The target was a DUF4240 domain-containing protein from Bacillota.

Target sequence: MGAFSIDAENFEWINGSKDDQEDLCLHGKAIAYIGNVKLEYNATVSATALYLLKTLTENHIINTDNQMLPCCGFFYIPNEELNNVVISGCPNGIDWSVIHDGDKVILELEDGTKESVAIEDYRKVVYNFADKVEAFYNSCSPKVLPKEDFDRNGYLAFWNEWHRRRQENSVRLT

Starting minibinder sequence: SRRRNRRFVRYLLHDLRQFKDDGSFTFDDFYRHAQAQVLFFLERRGDDDDDEDFNRLFQRIIDGDFDDWDELEDELEEILR

The two are predicted to dock like this:
Amino acid sequence: MGAFSIDAENFEWINGSKDDQEDLCLHGKAIAYIGNVKLEYNATVSATALYLLKTLTENHIINTDNQMLPCCGFFYIPNEELNNVVISGCPNGIDWSVIHDGDKVILELEDGTKESVAIEDYRKVVYNFADKVEAFYNSCSPKVLPKEDFDRNGYLAFWNEWHRRRQENSVRLT
Amino acid sequence: SRRRNRRFVRYLLHDLRQFKDDGSFTFDDFYRHAQAQVLFFLERRGDDDDDEDFNRLFQRIIDGDFDDWDELEDELEEILR
């Protein structure tokens, strides 16, 4: 019976502006609570939101893939179908595990601290964070899509995966 | 384009400062990360970019010309002026 919350503030683009039609990766101060442990980091919050959406249906093991609050992550590497994206990042950031266990997810910190969260409550927290990040994108001027095929397709795949996962129903607990 | 080169350098400078402030990484650890990022960026940008000052900086990074945080940070800051 733990609690999970995550929020972000001070959204900005890499040039320090509040609006940039060419920067595709949103930064901000991410603030997460896993139980009583506060985790905060100046993160690429667009990547955080996508990674949290993935954990609604998939496990994430600390230090085996992406950081949940990553320092960097601005290369979008699309798959052939443009429905999945890998965000190229670095080992720097703050990470934790998210493990599905029936109708719950277990959040485990590096020091072994564990918090159990009902999947329905976890989903609400993840959706609220992702929706806040997306709302900021929508409040900005429309992006000028990159003319380079790889960069453009990476950005398109990012949103395709995001929206697919945002619309997915998690496993029902009936 | 010059804006694409500038944006990449802003990301790299941001990463440098965050790695340095964290204190968990040596300069050599960051530098290997930076070299990989430059190589990946150049592969996707292509060879037809005419920004010679950026191209020289990127080549110096690849060649291992930098010895510490301050030396690299200063060059990244300078090219963004």

All structures and binding effects described here were computed, and none was measured.

The first variant carried Phe8Thr, in the binder's first helix, where the phenylalanine packed against target Phe74 and Phe75. Its predicted affinity for the target was maintained. Thr8 only grazed Phe75, suggesting that this aromatic packing was dispensable. The starting sequence remained the working design.

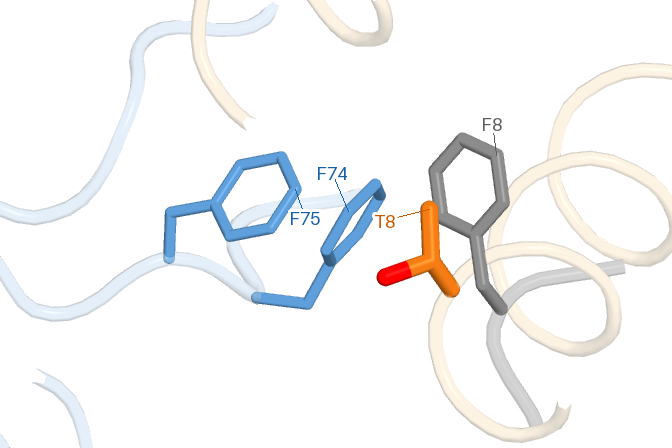
Phe8Thr beside target Phe74 and Phe75, with the old side chain in gray, the new one in orange and target residues in blue. Only one of the repeated predictions is pictured each time, with dashes for its possible hydrogen bonds; the text counts only contacts that most of the models share.

Arg4Asn replaced a first-helix arginine that lay against target Glu148 and formed salt bridges with it and Asp151. The replacement left the binder a much weaker one in the prediction and was dropped. No reliable bound arrangement emerged, but the short, neutral amide was probably a poor partner for these carboxylates.

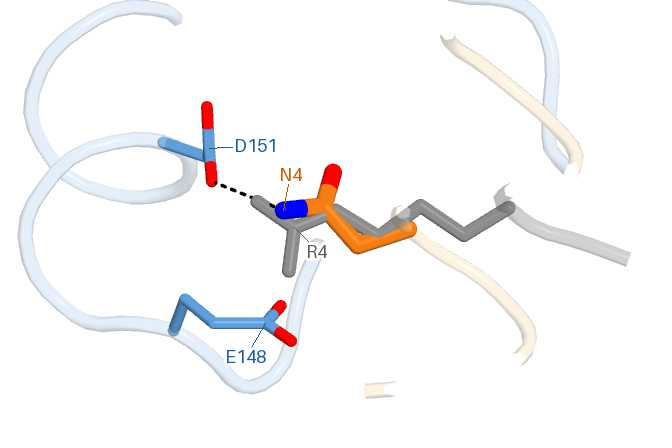
Arg4Asn with target Glu148 and Asp151.

Phe25Thr altered the loop between the binder's first two helices, where the ring rested on target Pro91 and Asn92. Modelled in complex with the target, the variant was seemingly a far weaker binder. Thr25 made only marginal contact with Asn92, and was likely too small to cover the proline, a favorable partner for aromatic rings. Phe25 was retained.

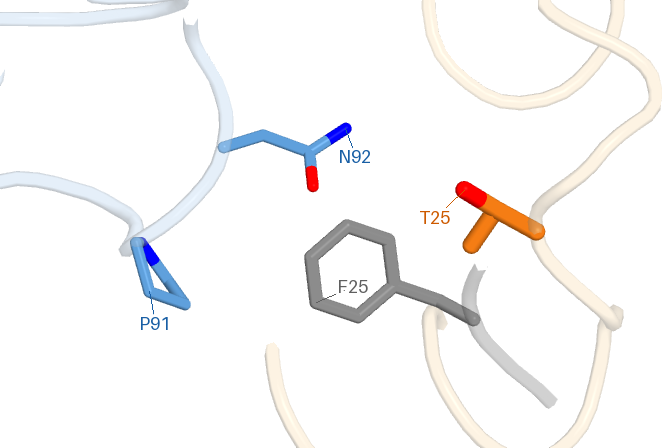
Phe25Thr with target Pro91 and Asn92.

Arg4Trp exchanged the arginine paired with target Glu148 and Asp151 for a large aromatic residue. Against the target, it made for a much worse predicted binder and was discarded. The complex could not be modelled with confidence, though a bulky, mostly nonpolar indole plausibly suited this acidic patch poorly.

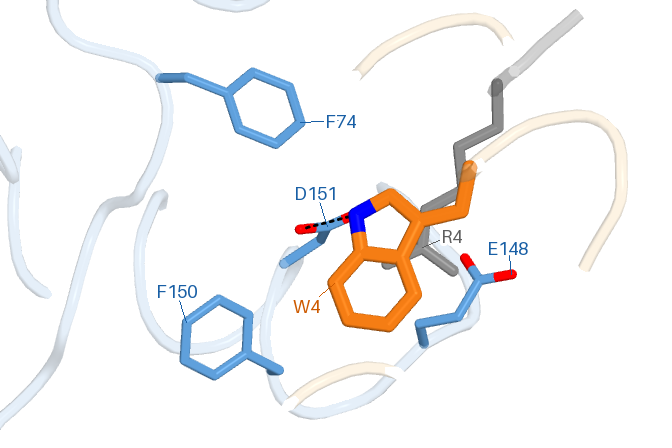
Arg4Trp with target Phe74, Glu148, Phe150 and Asp151.

Arg7Gly removed a first-helix side chain that hydrogen-bonded to the backbone of target Glu22. The variant was predicted to perform far worse than the working design, so Arg7 stayed. Its placement on the target was uncertain. Glycine may have both removed a useful polar contact and destabilized the helix.

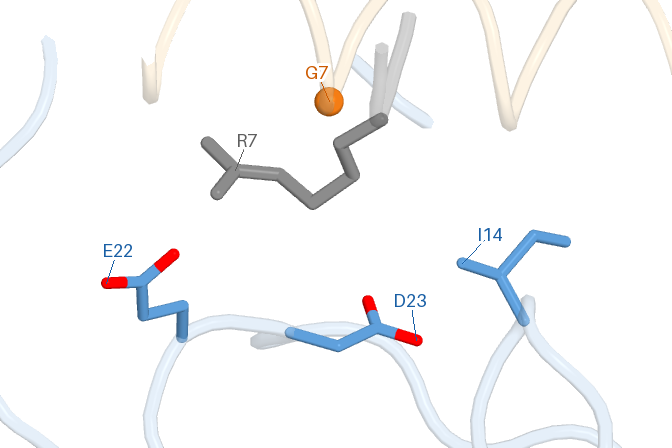
Arg7Gly with target Ile14, Glu22 and Asp23.

Arg44His lay in the binder's second helix, where the arginine packed against target Phe150. The variant's predicted affinity increased, and it became the working design. His44 touched the same residue, so the contacts did not explain the gain, although a compact ring may suit phenylalanine better than a flexible, charged chain.

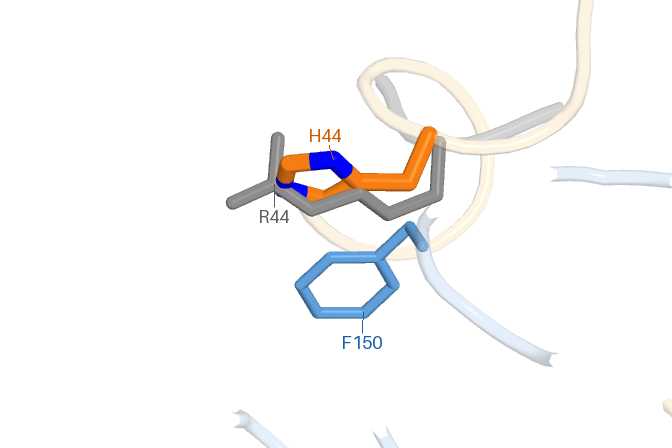
Arg44His with target Phe150.

Phe19Met changed a first-helix residue that sat against target Cys71, Cys90 and Asn92. It left the binder much weaker by prediction and was not kept. Met19 scarcely reached Cys90. The binder also lost the salt bridge from Arg4 to Glu148 and the hydrogen bonds from Arg7 to the Glu22 backbone and from Gln18 to Tyr41. A rigid, flat ring here may have helped seat the whole helix.

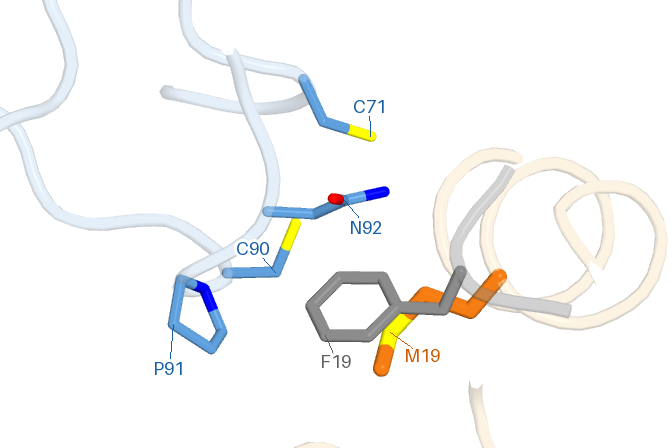
Phe19Met with target Cys71, Cys90, Pro91 and Asn92.

Arg7Lys replaced the arginine that packed on target Glu22 and hydrogen-bonded to its backbone. In the modelled complex, the variant was seemingly no different as a binder, and it was not adopted. Lys7 gave up the packing but kept the hydrogen bond. Together with the glycine result, this suggested that a long, basic, helix-compatible side chain sufficed.

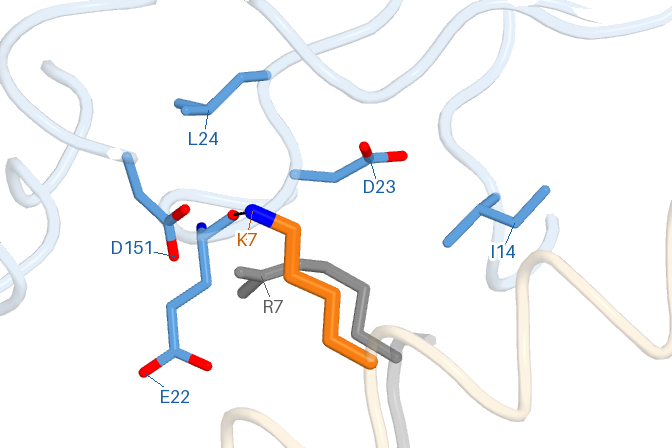
Arg7Lys with target Ile14, Glu22, Asp23, Leu24 and Asp151.

His33Tyr enlarged a second-helix residue in contact with target Cys90. It made for an essentially unchanged predicted binder, and His33 stayed. Tyr33 reached Pro91 as well as Cys90, and binder Ser1 gained a hydrogen bond to Glu148. However, Arg4 lost its salt bridge to Glu148 and Gln18 its packing on target Tyr41, so the changes may have cancelled.

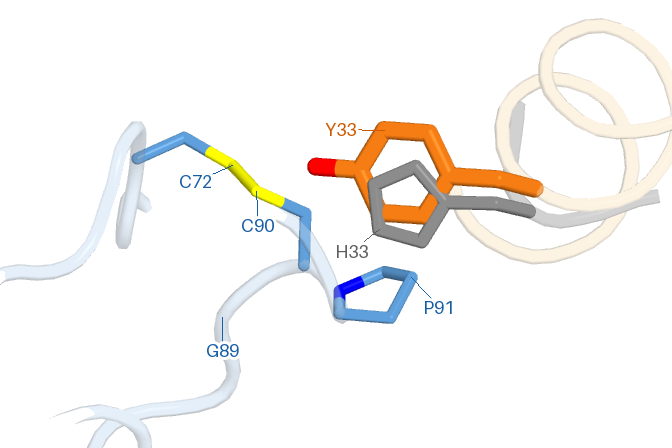
His33Tyr with target Cys72, Gly89, Cys90 and Pro91.

Tyr11His altered a first-helix residue that packed against target Ile14, Cys25, His27 and Phe74 and hydrogen-bonded to Asp23. The variant was predicted to outperform the working design and took its place, carrying Tyr11His/Arg44His. His11 kept the contacts with Ile14, Phe74 and Asp23 but no longer touched Cys25 or His27.

Elsewhere, binder Ser1 gained backbone and side-chain hydrogen bonds to Glu148, and Arg4 packed on Asp151. The Arg4 salt bridge to Glu148, the Arg7 bond to the Glu22 backbone and the Gln18 packing on Tyr41 were lost. The smaller ring may have let the helix settle differently while preserving the bond to Asp23.

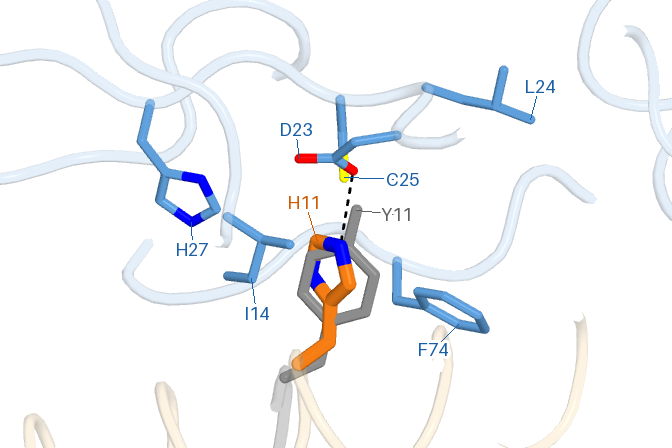
Tyr11His with target Ile14, Asp23, Leu24, Cys25, His27 and Phe74.

Arg4His replaced an arginine that now packed on target Glu148 and Asp151 and formed a salt bridge only with the latter. Predicted affinity was maintained, and the working design did not change. His4 kept the packing and hydrogen-bonded to Asp151. Binder Arg7 traded a salt bridge with Asp151 for its earlier bond to the Glu22 backbone, while His11 reached Cys25 and Phe41 reached Phe74. A well-placed hydrogen bond could apparently substitute for the charge pair at position 4, although asparagine and tryptophan had been tested in a different background.

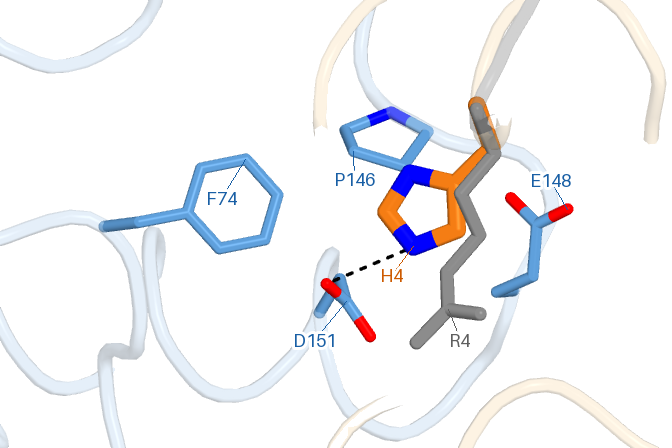
Arg4His with target Phe74, Pro146, Glu148 and Asp151.

His33Gln put an amide in place of the binder ring touching target Cys90. It left the binder about equally good in the prediction and was not carried forward. Gln33 still packed on Cys90, and binder His11 and Phe41 picked up contacts with Cys25 and Phe74, respectively. Position 33 therefore seemed not to need a ring.

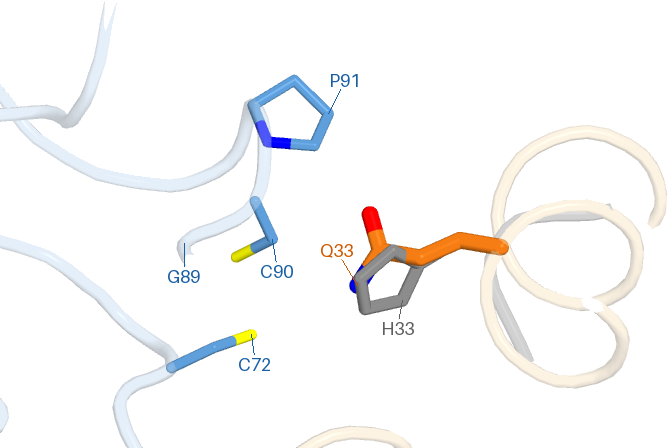
His33Gln with target Cys72, Gly89, Cys90 and Pro91.

His11Lys replaced the histidine that packed on target Ile14 and Phe74 and hydrogen-bonded to Asp23. The modelled variant was seemingly a far weaker binder, so His11 was retained. Lys11 lost Ile14 and Asp23, instead lying against Phe74 and bonding to its backbone. Binder Asp15 and Gln37 gained contact with Phe74, but Arg7 lost it, Arg4 no longer packed on Asp151, and the Ser1 backbone bond to Glu148 disappeared. Despite the nearby aspartate, the site appeared to favor a hydrogen-bonding ring over a flexible cation.

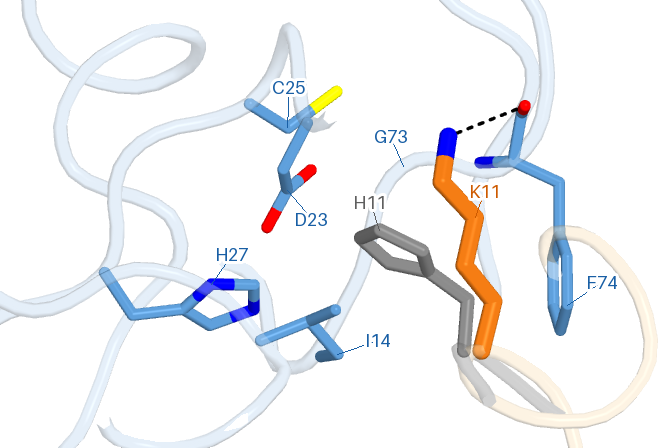
His11Lys with target Ile14, Asp23, Cys25, His27, Gly73 and Phe74.

Asp15Asn neutralized a first-helix residue resting on target Cys72. It made for a binder of similar predicted strength and was not kept. Asn15 touched Cys71 as well as Cys72, and binder His11 reached Cys25. The negative charge probably contributed little at this position.

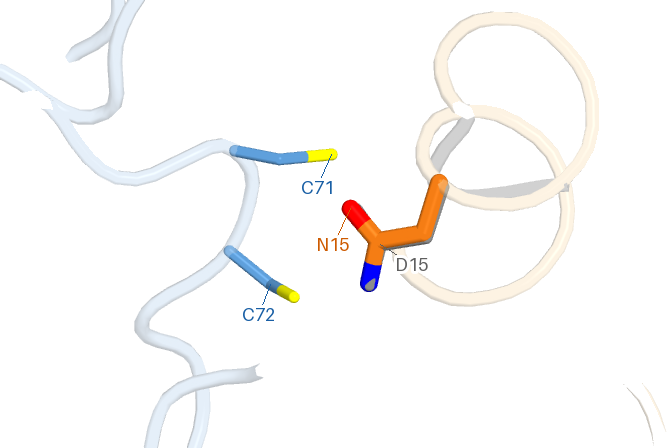
Asp15Asn with target Cys71 and Cys72.

Phe19Trp enlarged the binder ring lying against target Cys71, Cys90 and Asn92. The variant was predicted to perform on par with the working design, and Phe19 stayed. Trp19 kept Cys90 and Asn92 and exchanged Cys71 for Pro91. Set beside the methionine result, this suggested that the site needed a broad aromatic face but gained nothing from extra size.

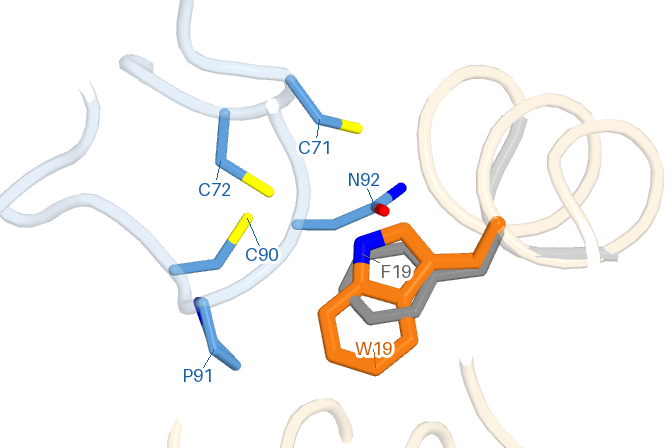
Phe19Trp with target Cys71, Cys72, Cys90, Pro91 and Asn92.

The best design overall was Tyr11His/Arg44His. It had a confidently modelled interface and was predicted to bind far better than the starting design.

Final sequence: SRRRNRRFVRHLLHDLRQFKDDGSFTFDDFYRHAQAQVLFFLEHRGDDDDDEDFNRLFQRIIDGDFDDWDELEDELEEILR

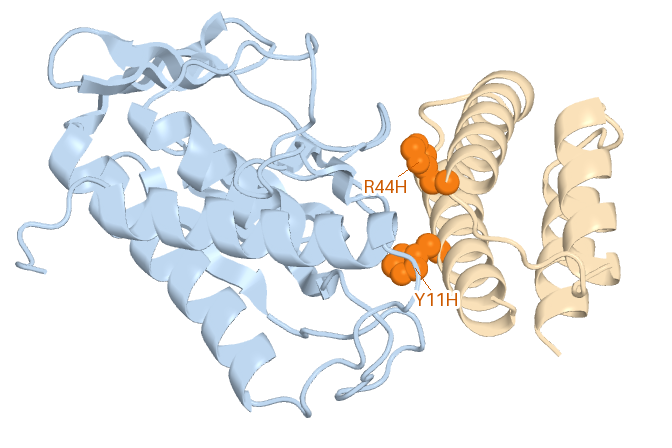
The final complex, with the target in pale blue, the binder in pale orange and the side chains that differ from the start as orange spheres.

For this target, the predictions favored aromatic residues at binder positions 19 and 25, covering the surface around target Cys90, Pro91 and Asn92. Position 11 favored a ring able to pack on Ile14 and Phe74 while hydrogen-bonding to Asp23, with histidine ahead of tyrosine. Histidine was also preferred to arginine at position 44, against Phe150. Near the target's acidic residues, arginine or histidine served at position 4, and arginine or lysine at position 7. Positions 8, 15 and 33 tolerated the replacements tried. The choices to avoid, according to the predictions, were asparagine or tryptophan at position 4, glycine at 7, lysine at 11, methionine at 19 and threonine at 25.